The target was a protein acetyllysine N-acetyltransferase from the Terrabacteria group, or possibly one domain of it: MATNDLEAARQVLADARRIVAFTGAGISTDSGIPDLAGIESILRAEPDFHGNGFTMLDPDFAQREPAVFYHLYRQTFFHPQAQPNAAHRFLAQLARQGLLAGIVTMNIDGLHQRAGSQHVIEYWGDMRLNRCVQCQRRYDWDLAVHQPVPHCPICGGLVLPDFVLRRLAAYSDAEWAGEHLLQSADAILIIGTQRQAASFPDGTPKIVVNQRAQPVRGQDTVMLTGNAAEICRQLTADLPDNQVQSTV

The starting design was a 69-residue minibinder: DEEEEIEYLEDMLREYFMELYMLNMRLEELLKEFDKNPDNYEKIEEVIKELIRVIKEIEEVLKEMEELQ

This is the structural model for those sequences.
Amino acid sequence: MATNDLEAARQVLADARRIVAFTGAGISTDSGIPDLAGIESILRAEPDFHGNGFTMLDPDFAQREPAVFYHLYRQTFFHPQAQPNAAHRFLAQLARQGLLAGIVTMNIDGLHQRAGSQHVIEYWGDMRLNRCVQCQRRYDWDLAVHQPVPHCPICGGLVLPDFVLRRLAAYSDAEWAGEHLLQSADAILIIGTQRQAASFPDGTPKIVVNQRAQPVRGQDTVMLTGNAAEICRQLTADLPDNQVQSTV
Amino acid sequence: DEEEEIEYLEDMLREYFMELYMLNMRLEELLKEFDKNPDNYEKIEEVIKELIRVIKEIEEVLKEMEELQ
Repeated sequence: MATNDLEAARQVLADARRIVAFTGAGISTDSGIPDLAGIESILRAEPDFHGNGFTMLDPDFAQREPAVFYHLYRQTFFHPQAQPNAAHRFLAQLARQGLLAGIVTMNIDGLHQRAGSQHVIEYWGDMRLNRCVQCQRRYDWDLAVHQPVPHCPICGGLVLPDFVLRRLAAYSDAEWAGEHLLQSADAILIIGTQRQAASFPDGTPKIVVNQRAQPVRGQDTVMLTGNAAEICRQLTADLPDNQVQSTV
Repeated sequence: DEEEEIEYLEDMLREYFMELYMLNMRLEELLKEFDKNPDNYEKIEEVIKELIRVIKEIEEVLKEMEELQ
């Protein structure tokens, strides 16, 4: 792993009073959840499916071919046993210290919340919300844990994830809240996504954590290339409340 | 390394396609509510500008990938 400028990142964190994180699928790969490239590879290897992630998650497809949908869902998005990793815990620690104002995430895995983060803006919502397509009753994901193709115990209708039934529509209030949160930041942590710096406020210091390097633009961006969980573990150790004086 | 650069460009495309999808869904929502919220004109214009930007970025990535082949 190339030498990262961890000291520059530490300085950005030390100077910031209102950090906002923006996270993508790459923050969860050490928790066993594939990123976008991994999902693409899984779908291409499936002999009974011809499409991409957007066609797999189409509610018309999921209703026509629910067994195929749930088979693929369990290989891609549905990992109920996944646990937070050091990157999720790093953000939760920043929030406990009053340094992180919130998290804007592209993810639906709920791992930020499981790590203890409380202000999490999920553009696509939470994969724990599922609905019967017939009677609209709401269920946690437990039905999918126990049944290959879950059905409503009351009416017998197919149960599907709510974000699928919403056609992957982002919640308008979440998008608005996320944009405002990012504009309010005096430093932005961008973890596990190749979303370009131009998508974020100009002039705000940025720390990018990604397995692949991206071109650094301007003086306000620190690039940390490598494993997100390992990098965040190192950053966690350097937080002020974790630098213990040995005298008391 | 050309293989690492192609993988980076592919990651960028995946993110741009996700961004494009989100912008399209936001535009659909704004259009559905337009009669009720005519103040949406400014938001619709902003989304259209972002769609144009993303499409241009996709074109640039595709050109770079073509040059590597």

The binder's first helix lay across a site formed by target loops and helices. Near its beginning, binder E7 and D11 formed salt bridges with target R212, while binder Y8, M12, E15 and Y16 met the target loops at T193–Q196 and R212–P215. Binder R14 paired with target E40, and binder M18, Y21 and M22 covered a largely hydrophobic surface that included target L36, F54 and W124. All structures and outcomes described here were computed predictions, and none was tested experimentally.

## Mutant 1: E50N

Binder E50, on the second helix, had no stable contact with the target. With E50N installed, the binder was predicted to be far superior to the starting design, and it became the current lead. N50 formed a hydrogen bond with target E175, and the binder shifted, gaining contacts with target Q194 while binder D11 lost its salt bridge. Replacing a carboxylate with a neutral amide probably relieved repulsion near the target glutamate and supplied it with a hydrogen-bond donor.

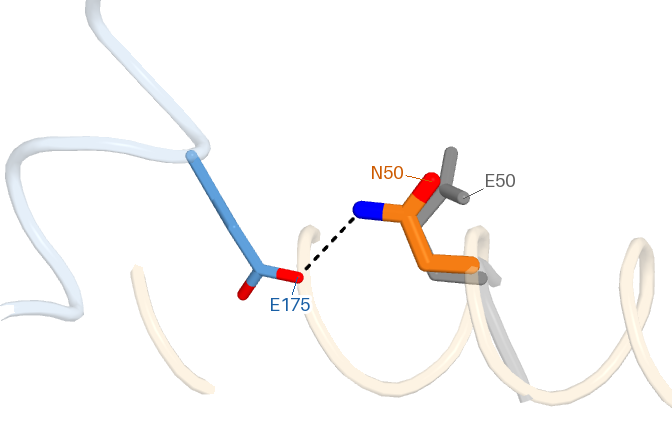
E50N beside target E175, with the old binder laid onto the new pose, the old side chain gray, the new one orange and the target residue blue. These views use one predicted model apiece and draw its polar contacts as dashes; the text counts only contacts that most of the models share.

## Mutant 2: E15D/R26P

Binder E15 hydrogen-bonded to target T193 and the Q194 backbone. Binder R26 formed a salt bridge with target E175, bonded to the target backbone at Y123 and L168, and lay against target W124. After E15D/R26P, the complex was expected to form far less readily than the current lead's. No reliable binding arrangement emerged. Proline probably disrupted the first helix besides removing the arginine's interactions, although the two changes were not separated.

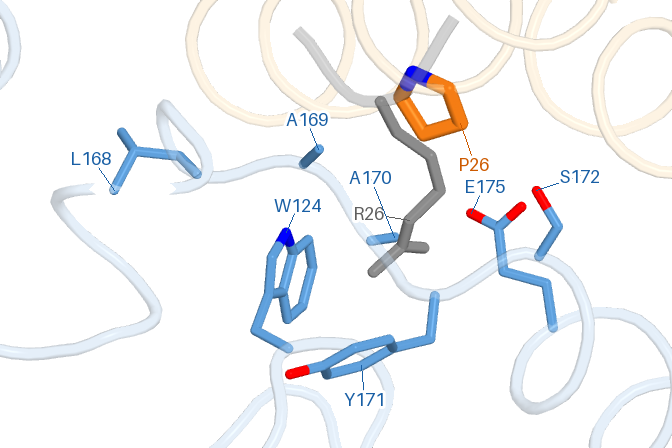
R26P with target W124, L168, Y171, S172 and E175.

## Mutant 3: Y8L/M18Y

Binder Y8 rested against target R212 and P215, and binder M18 against target L36 and F54. All told, the Y8L/M18Y mutant was predicted to bind about as strongly as the current lead, and it was not retained. L8 kept only the R212 contact, whereas Y18 added contact with target G53 and a hydrogen bond to target E40. Either a loss offset a gain, or neither change mattered much.

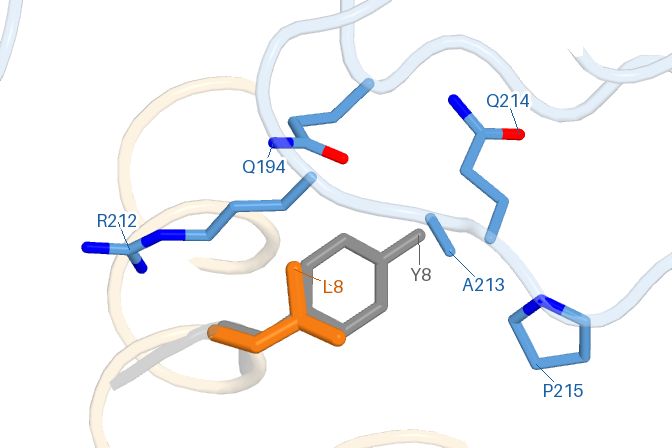
Y8L with target Q194 and the R212–P215 loop.

## Mutant 4: R26F

This change alone replaced the binder arginine that linked target E175, W124 and the nearby backbone. With R26F installed, the model gave a binder far inferior to the current lead. F26 still touched target L168, Y171 and S172, but the salt bridge, backbone hydrogen bonds and W124 contact were gone. The position apparently needed arginine's charge and hydrogen-bond donors, which an aromatic ring could not supply.

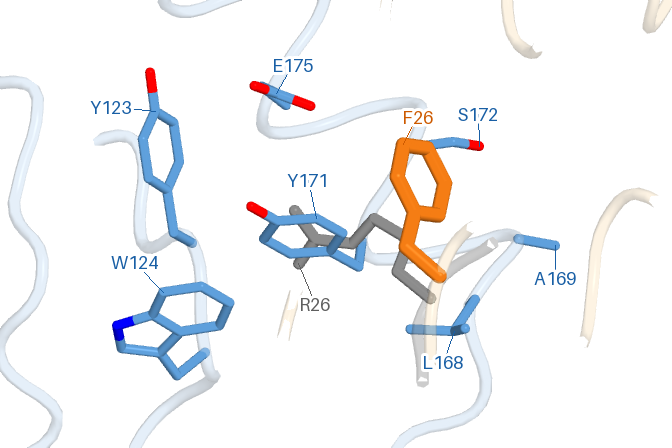
R26F among target Y123, W124, L168, Y171, S172 and E175.

## Mutant 5: E15V/M25Q

Binder E15 engaged target T193 and Q194, while binder M25 lay against target R166 and L168. After E15V/M25Q, the complex was expected to form about as readily, and the current lead stayed. V15 only grazed target L36 and F54, and Q25 met target R167. The binder shifted, with its Y8 now bonding to the target Q194 backbone and its D11 replacing E7 in the salt bridge to target R212. This rearrangement may have compensated for the lost hydrogen bonds.

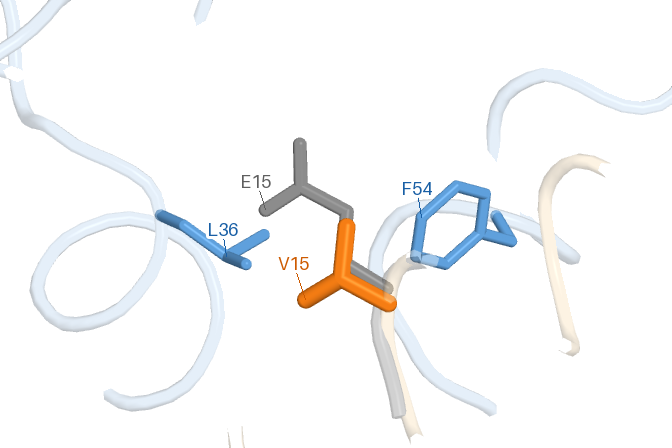
E15V near target L36 and F54, with the old binder laid onto the new pose.

## Mutant 6: L30V

Binder L30, late in the first helix, touched target A169 and S172. Overall, the L30V mutant had much the same predicted binding strength as the current lead and was set aside. The shorter valine reached only S172, suggesting that the contact with A169 contributed little.

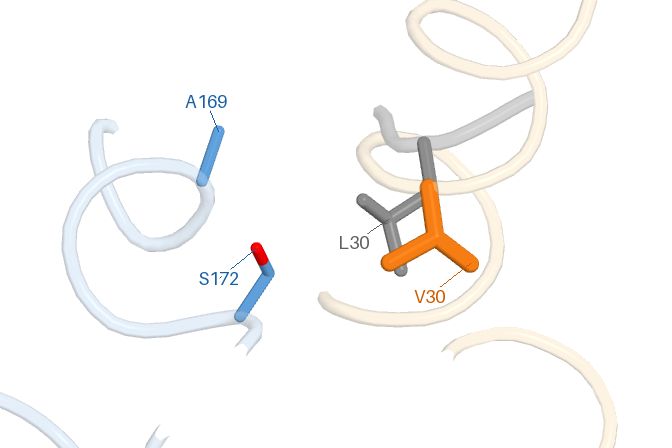
L30V beside target A169 and S172.

## Mutant 7: E7Y

Binder E7 formed a salt bridge with target R212. With E7Y in place, the binder was predicted to be far inferior to the current lead. Y7 lay against R212 without pairing charges, and the pose moved, separating binder Y8 from target R212 and binder M12 from target Q194. Mutant 5 had tolerated losing the same salt bridge, so displacement by the bulky ring was a likelier cause than lost charge alone.

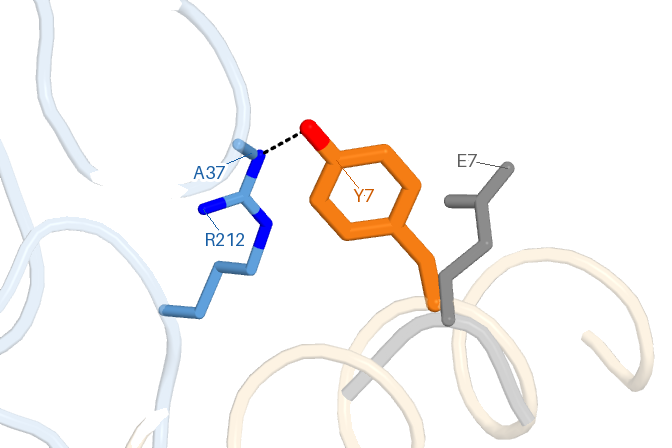
E7Y with target A37 and R212.

## Mutant 8: Y16H/F17W

Binder Y16 rested on target Q194 and hydrogen-bonded to its backbone, while binder F17 only brushed target F54. After Y16H/F17W, the complex was expected to form less readily than the current lead's. H16 scarcely reached Q194, and W17 remained marginal at F54. Histidine may have been too short to preserve the hydrogen bond, but a cost from tryptophan could not be excluded.

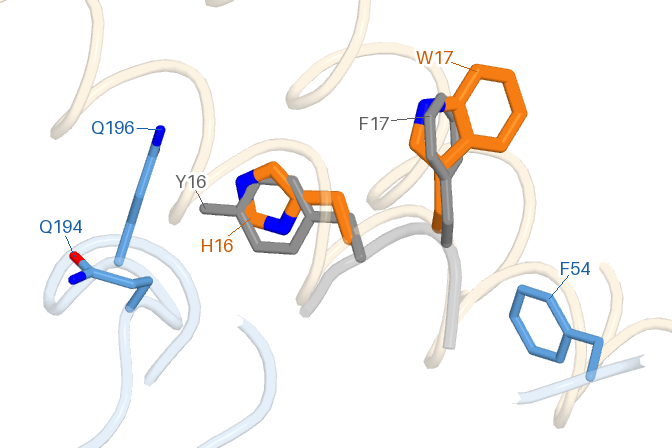
Y16H/F17W with target F54, Q194 and Q196.

## Mutant 9: E29M

Binder E29 touched target R167 and hydrogen-bonded to the target backbone at L168 and A169. On balance, the E29M mutant was computed to bind much like the current lead, which was kept. Methionine made only glancing contact with target R166, A169 and A170. The lost bonds seemed to offer little net benefit, perhaps because water could satisfy the same groups.

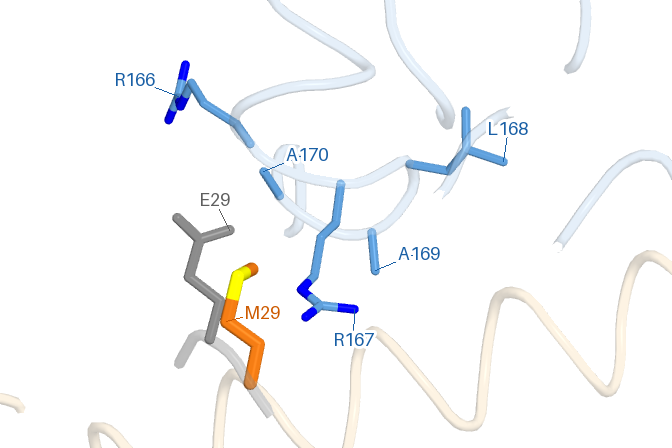
E29M alongside target R166–A170.

## Mutant 10: E33M/E46L

Binder E33 had no persistent target contact. Binder E46, on the second helix, touched target E175 and sat close to the like-charged target E179. With E33M/E46L installed, the binder was predicted to be superior, and it became the current lead, carrying both changes along with E50N. L46 fitted against target E175, W176 and E179, while M33 still made no stable contact. Reduced repulsion and nonpolar contact with the tryptophan offered a plausible explanation, although neither change was tested alone.

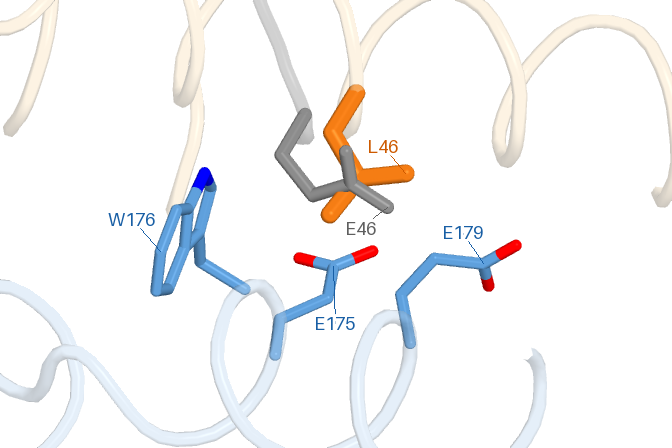
E46L against target E175, W176 and E179.

## Mutant 11: E42D/K43Y

On the second helix, binder E42 grazed target W176, and binder K43 formed a salt bridge with target D173. After E42D/K43Y, the complex was expected to form about as readily, so the current lead stood. D42 stayed peripheral, while Y43 lay against target S172 and W176 and hydrogen-bonded to D173. These contacts may have made up for the salt bridge.

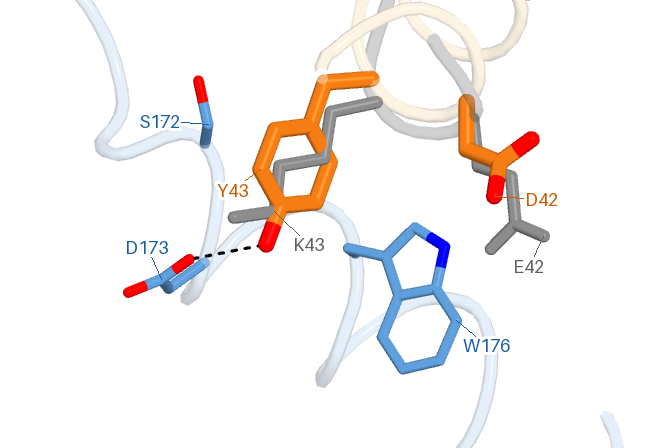
E42D/K43Y with target S172, D173 and W176.

## Mutant 12: M18Y

Binder M18 still rested on target L36 and F54. All told, the single M18Y mutant was predicted to bind about as well as the current lead and was not adopted. Tyrosine kept both contacts, reached target G53 and hydrogen-bonded to target E40. The hydrophobic patch appeared to accept either side chain, with no evident reward for the extra bond.

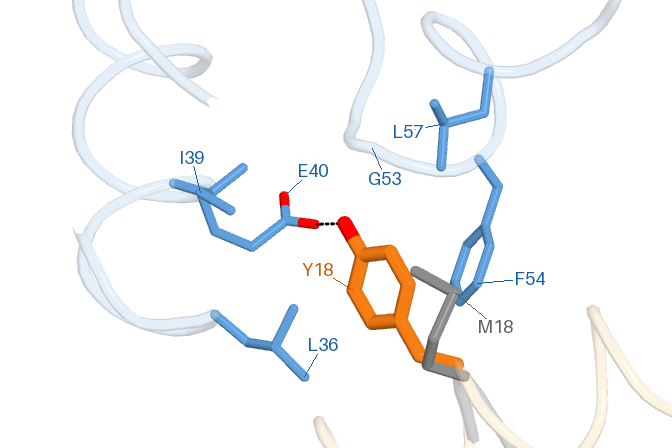
M18Y among target L36, I39, E40, G53, F54 and L57.

## Mutant 13: Y8L/M18Y

This pair recurred on the current lead, where binder Y8 touched target R212 and P215 and also bonded to the target A213 backbone. Binder M18 contacted target L36 and F54. With Y8L/M18Y installed, the model gave a roughly equivalent binder, which was not carried forward. L8 retained only R212, while Y18 added target E40, G53 and L57. Because M18Y alone had been neutral, the ring at position 8 seemed dispensable, at least alongside Y18.

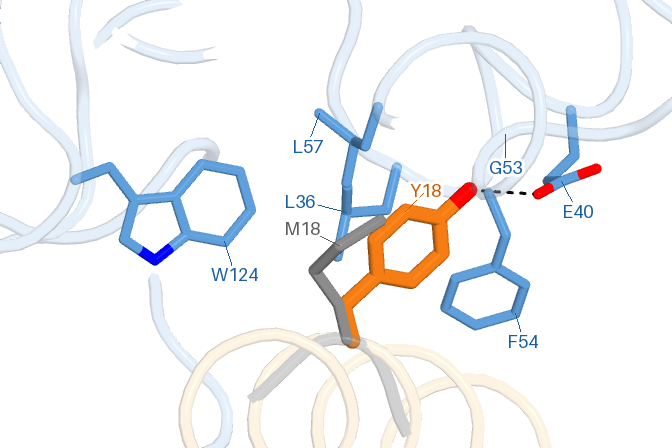
M18Y with target L36, E40, G53, F54, L57 and W124.

## Mutant 14: M12L

Binder M12 spanned two target loops, touching Q194 and P215. After M12L, the complex was expected to form far less readily than the current lead's. Leucine reached only Q194, and binder E4 and Y8 lost their hydrogen bonds to target R212 and A213. A branched side chain may have fitted this space less well than flexible methionine. Similar losses had occurred in neutral mutants, however, so the contacts did not explain the size of the drop.

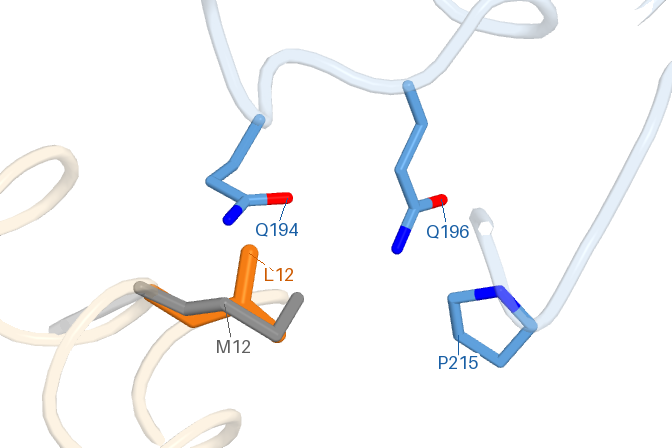
M12L with target Q194, Q196 and P215.

## Mutant 15: E15F/F17E

Binder E15 hydrogen-bonded to target T193 and Q194, and binder F17 lay at the fringe of target F54. Overall, the E15F/F17E mutant was predicted to bind more weakly than the current lead. F15 contacted target L36, M106, Q194 and R195 without hydrogen bonds, E17 remained peripheral, and binder M12 lost both its target contacts. Since valine had been tolerated at position 15 in mutant 5, crowding by the ring was a plausible cause, though F17E may also have contributed.

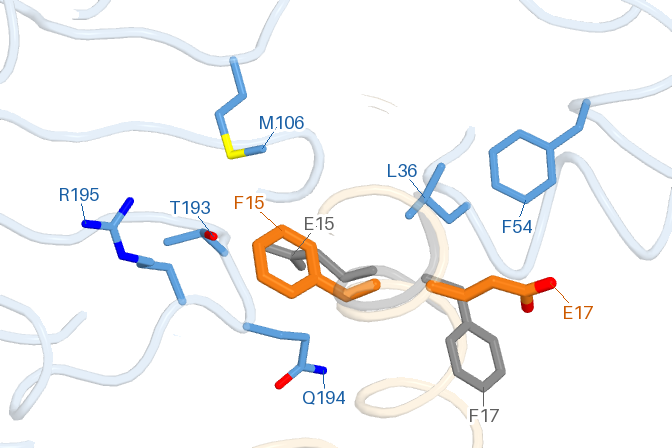
E15F/F17E with target L36, F54, M106 and T193–R195.

## Mutant 16: K43Y

Here binder K43, the salt-bridge partner of target D173, was changed alone. With K43Y installed, the binder was predicted to be about equivalent, and the current lead remained. Y43 lay against target S172, D173 and W176, apparently exchanging an ion pair for aromatic contact of similar value.

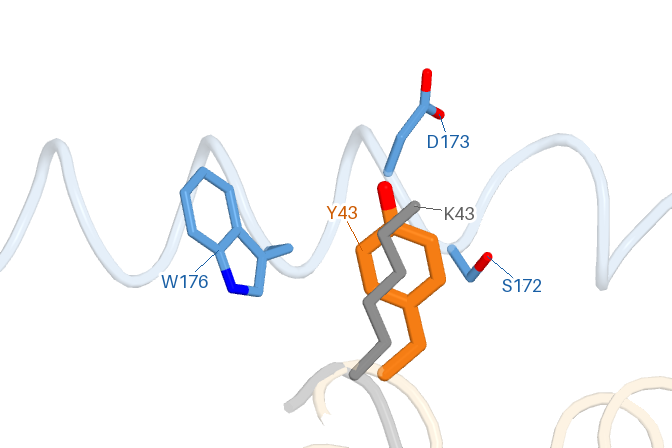
K43Y beside target S172, D173 and W176.

## Mutant 17: K43Y/E60D

Binder K43 paired with target D173, while binder E60, farther along the second helix, just reached target Q196. After K43Y/E60D, the complex was expected to form about as readily as the current lead's, and neither change was kept. Y43 again met target S172, D173 and W176, and D60 had no lasting contact. Comparison with K43Y alone suggested that shortening residue 60 mattered little.

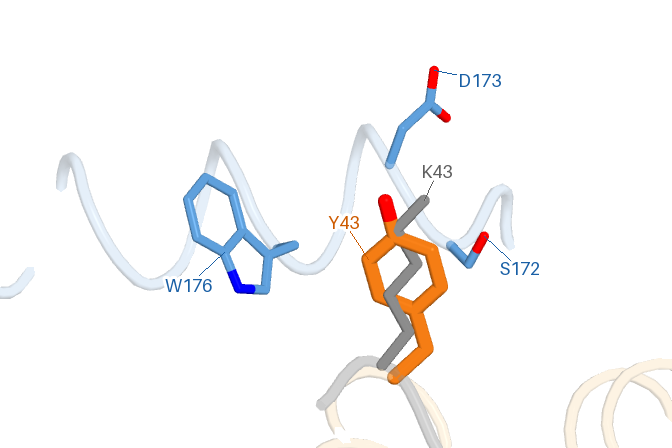
The K43Y change of K43Y/E60D, with target S172, D173 and W176.

## Final design and target preferences

The best design was mutant 10, which carried E33M/E46L/N at position 50 (the earlier E50N) and was predicted to be far better than the start: DEEEEIEYLEDMLREYFMELYMLNMRLEELLKMFDKNPDNYEKIELVIKNLIRVIKEIEEVLKEMEELQ

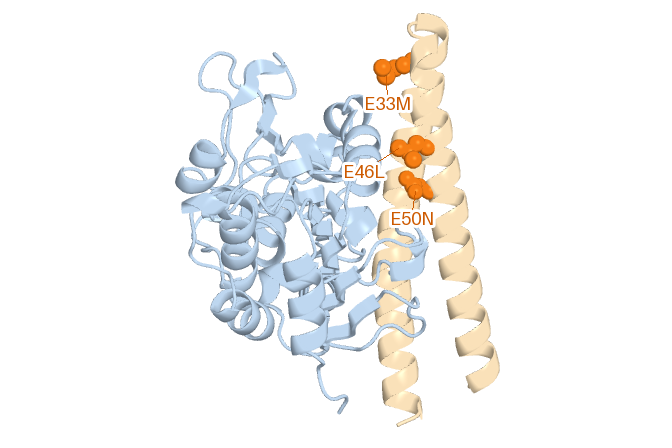
The whole final complex, with the target pale blue, the binder pale orange and the side chains changed by E33M/E46L/E50N as orange spheres.

The predictions favored neutral or positive side chains facing the acidic target helix bearing D173, E175 and E179. Both improvements removed a binder glutamate from that face, leaving a hydrogen-bonding amide at position 50 and, together with E33M, a leucine at 46 against target W176. Arginine was strongly preferred to phenylalanine at binder position 26, where it linked target E175, W124 and the Y123 backbone. Binder K49 paired with target E179, and position 43 accepted lysine or tyrosine.

Along the first helix, the predictions favored methionine over leucine at 12 and glutamate over tyrosine at 7. Binder E15 and Y16 supplied hydrogen bonds to the target loop around Q194, although one double mutant did without E15. Methionine or tyrosine at 18 covered target L36 and F54. Binder R14 and E19 paired with target E40 and R195, respectively, but were never varied. Binder positions 8, 25, 29, 30, 42 and 60 tolerated the changes tried.

The predictions argued against placing acids opposite the acidic helix or stripping position 26 of its polar interactions. Less certainly, because the changes came in pairs, they disfavored proline within the first helix, a bulky ring at 15 and a shorter side chain at 16. Extra contacts alone, as at position 18, did not improve predicted binding.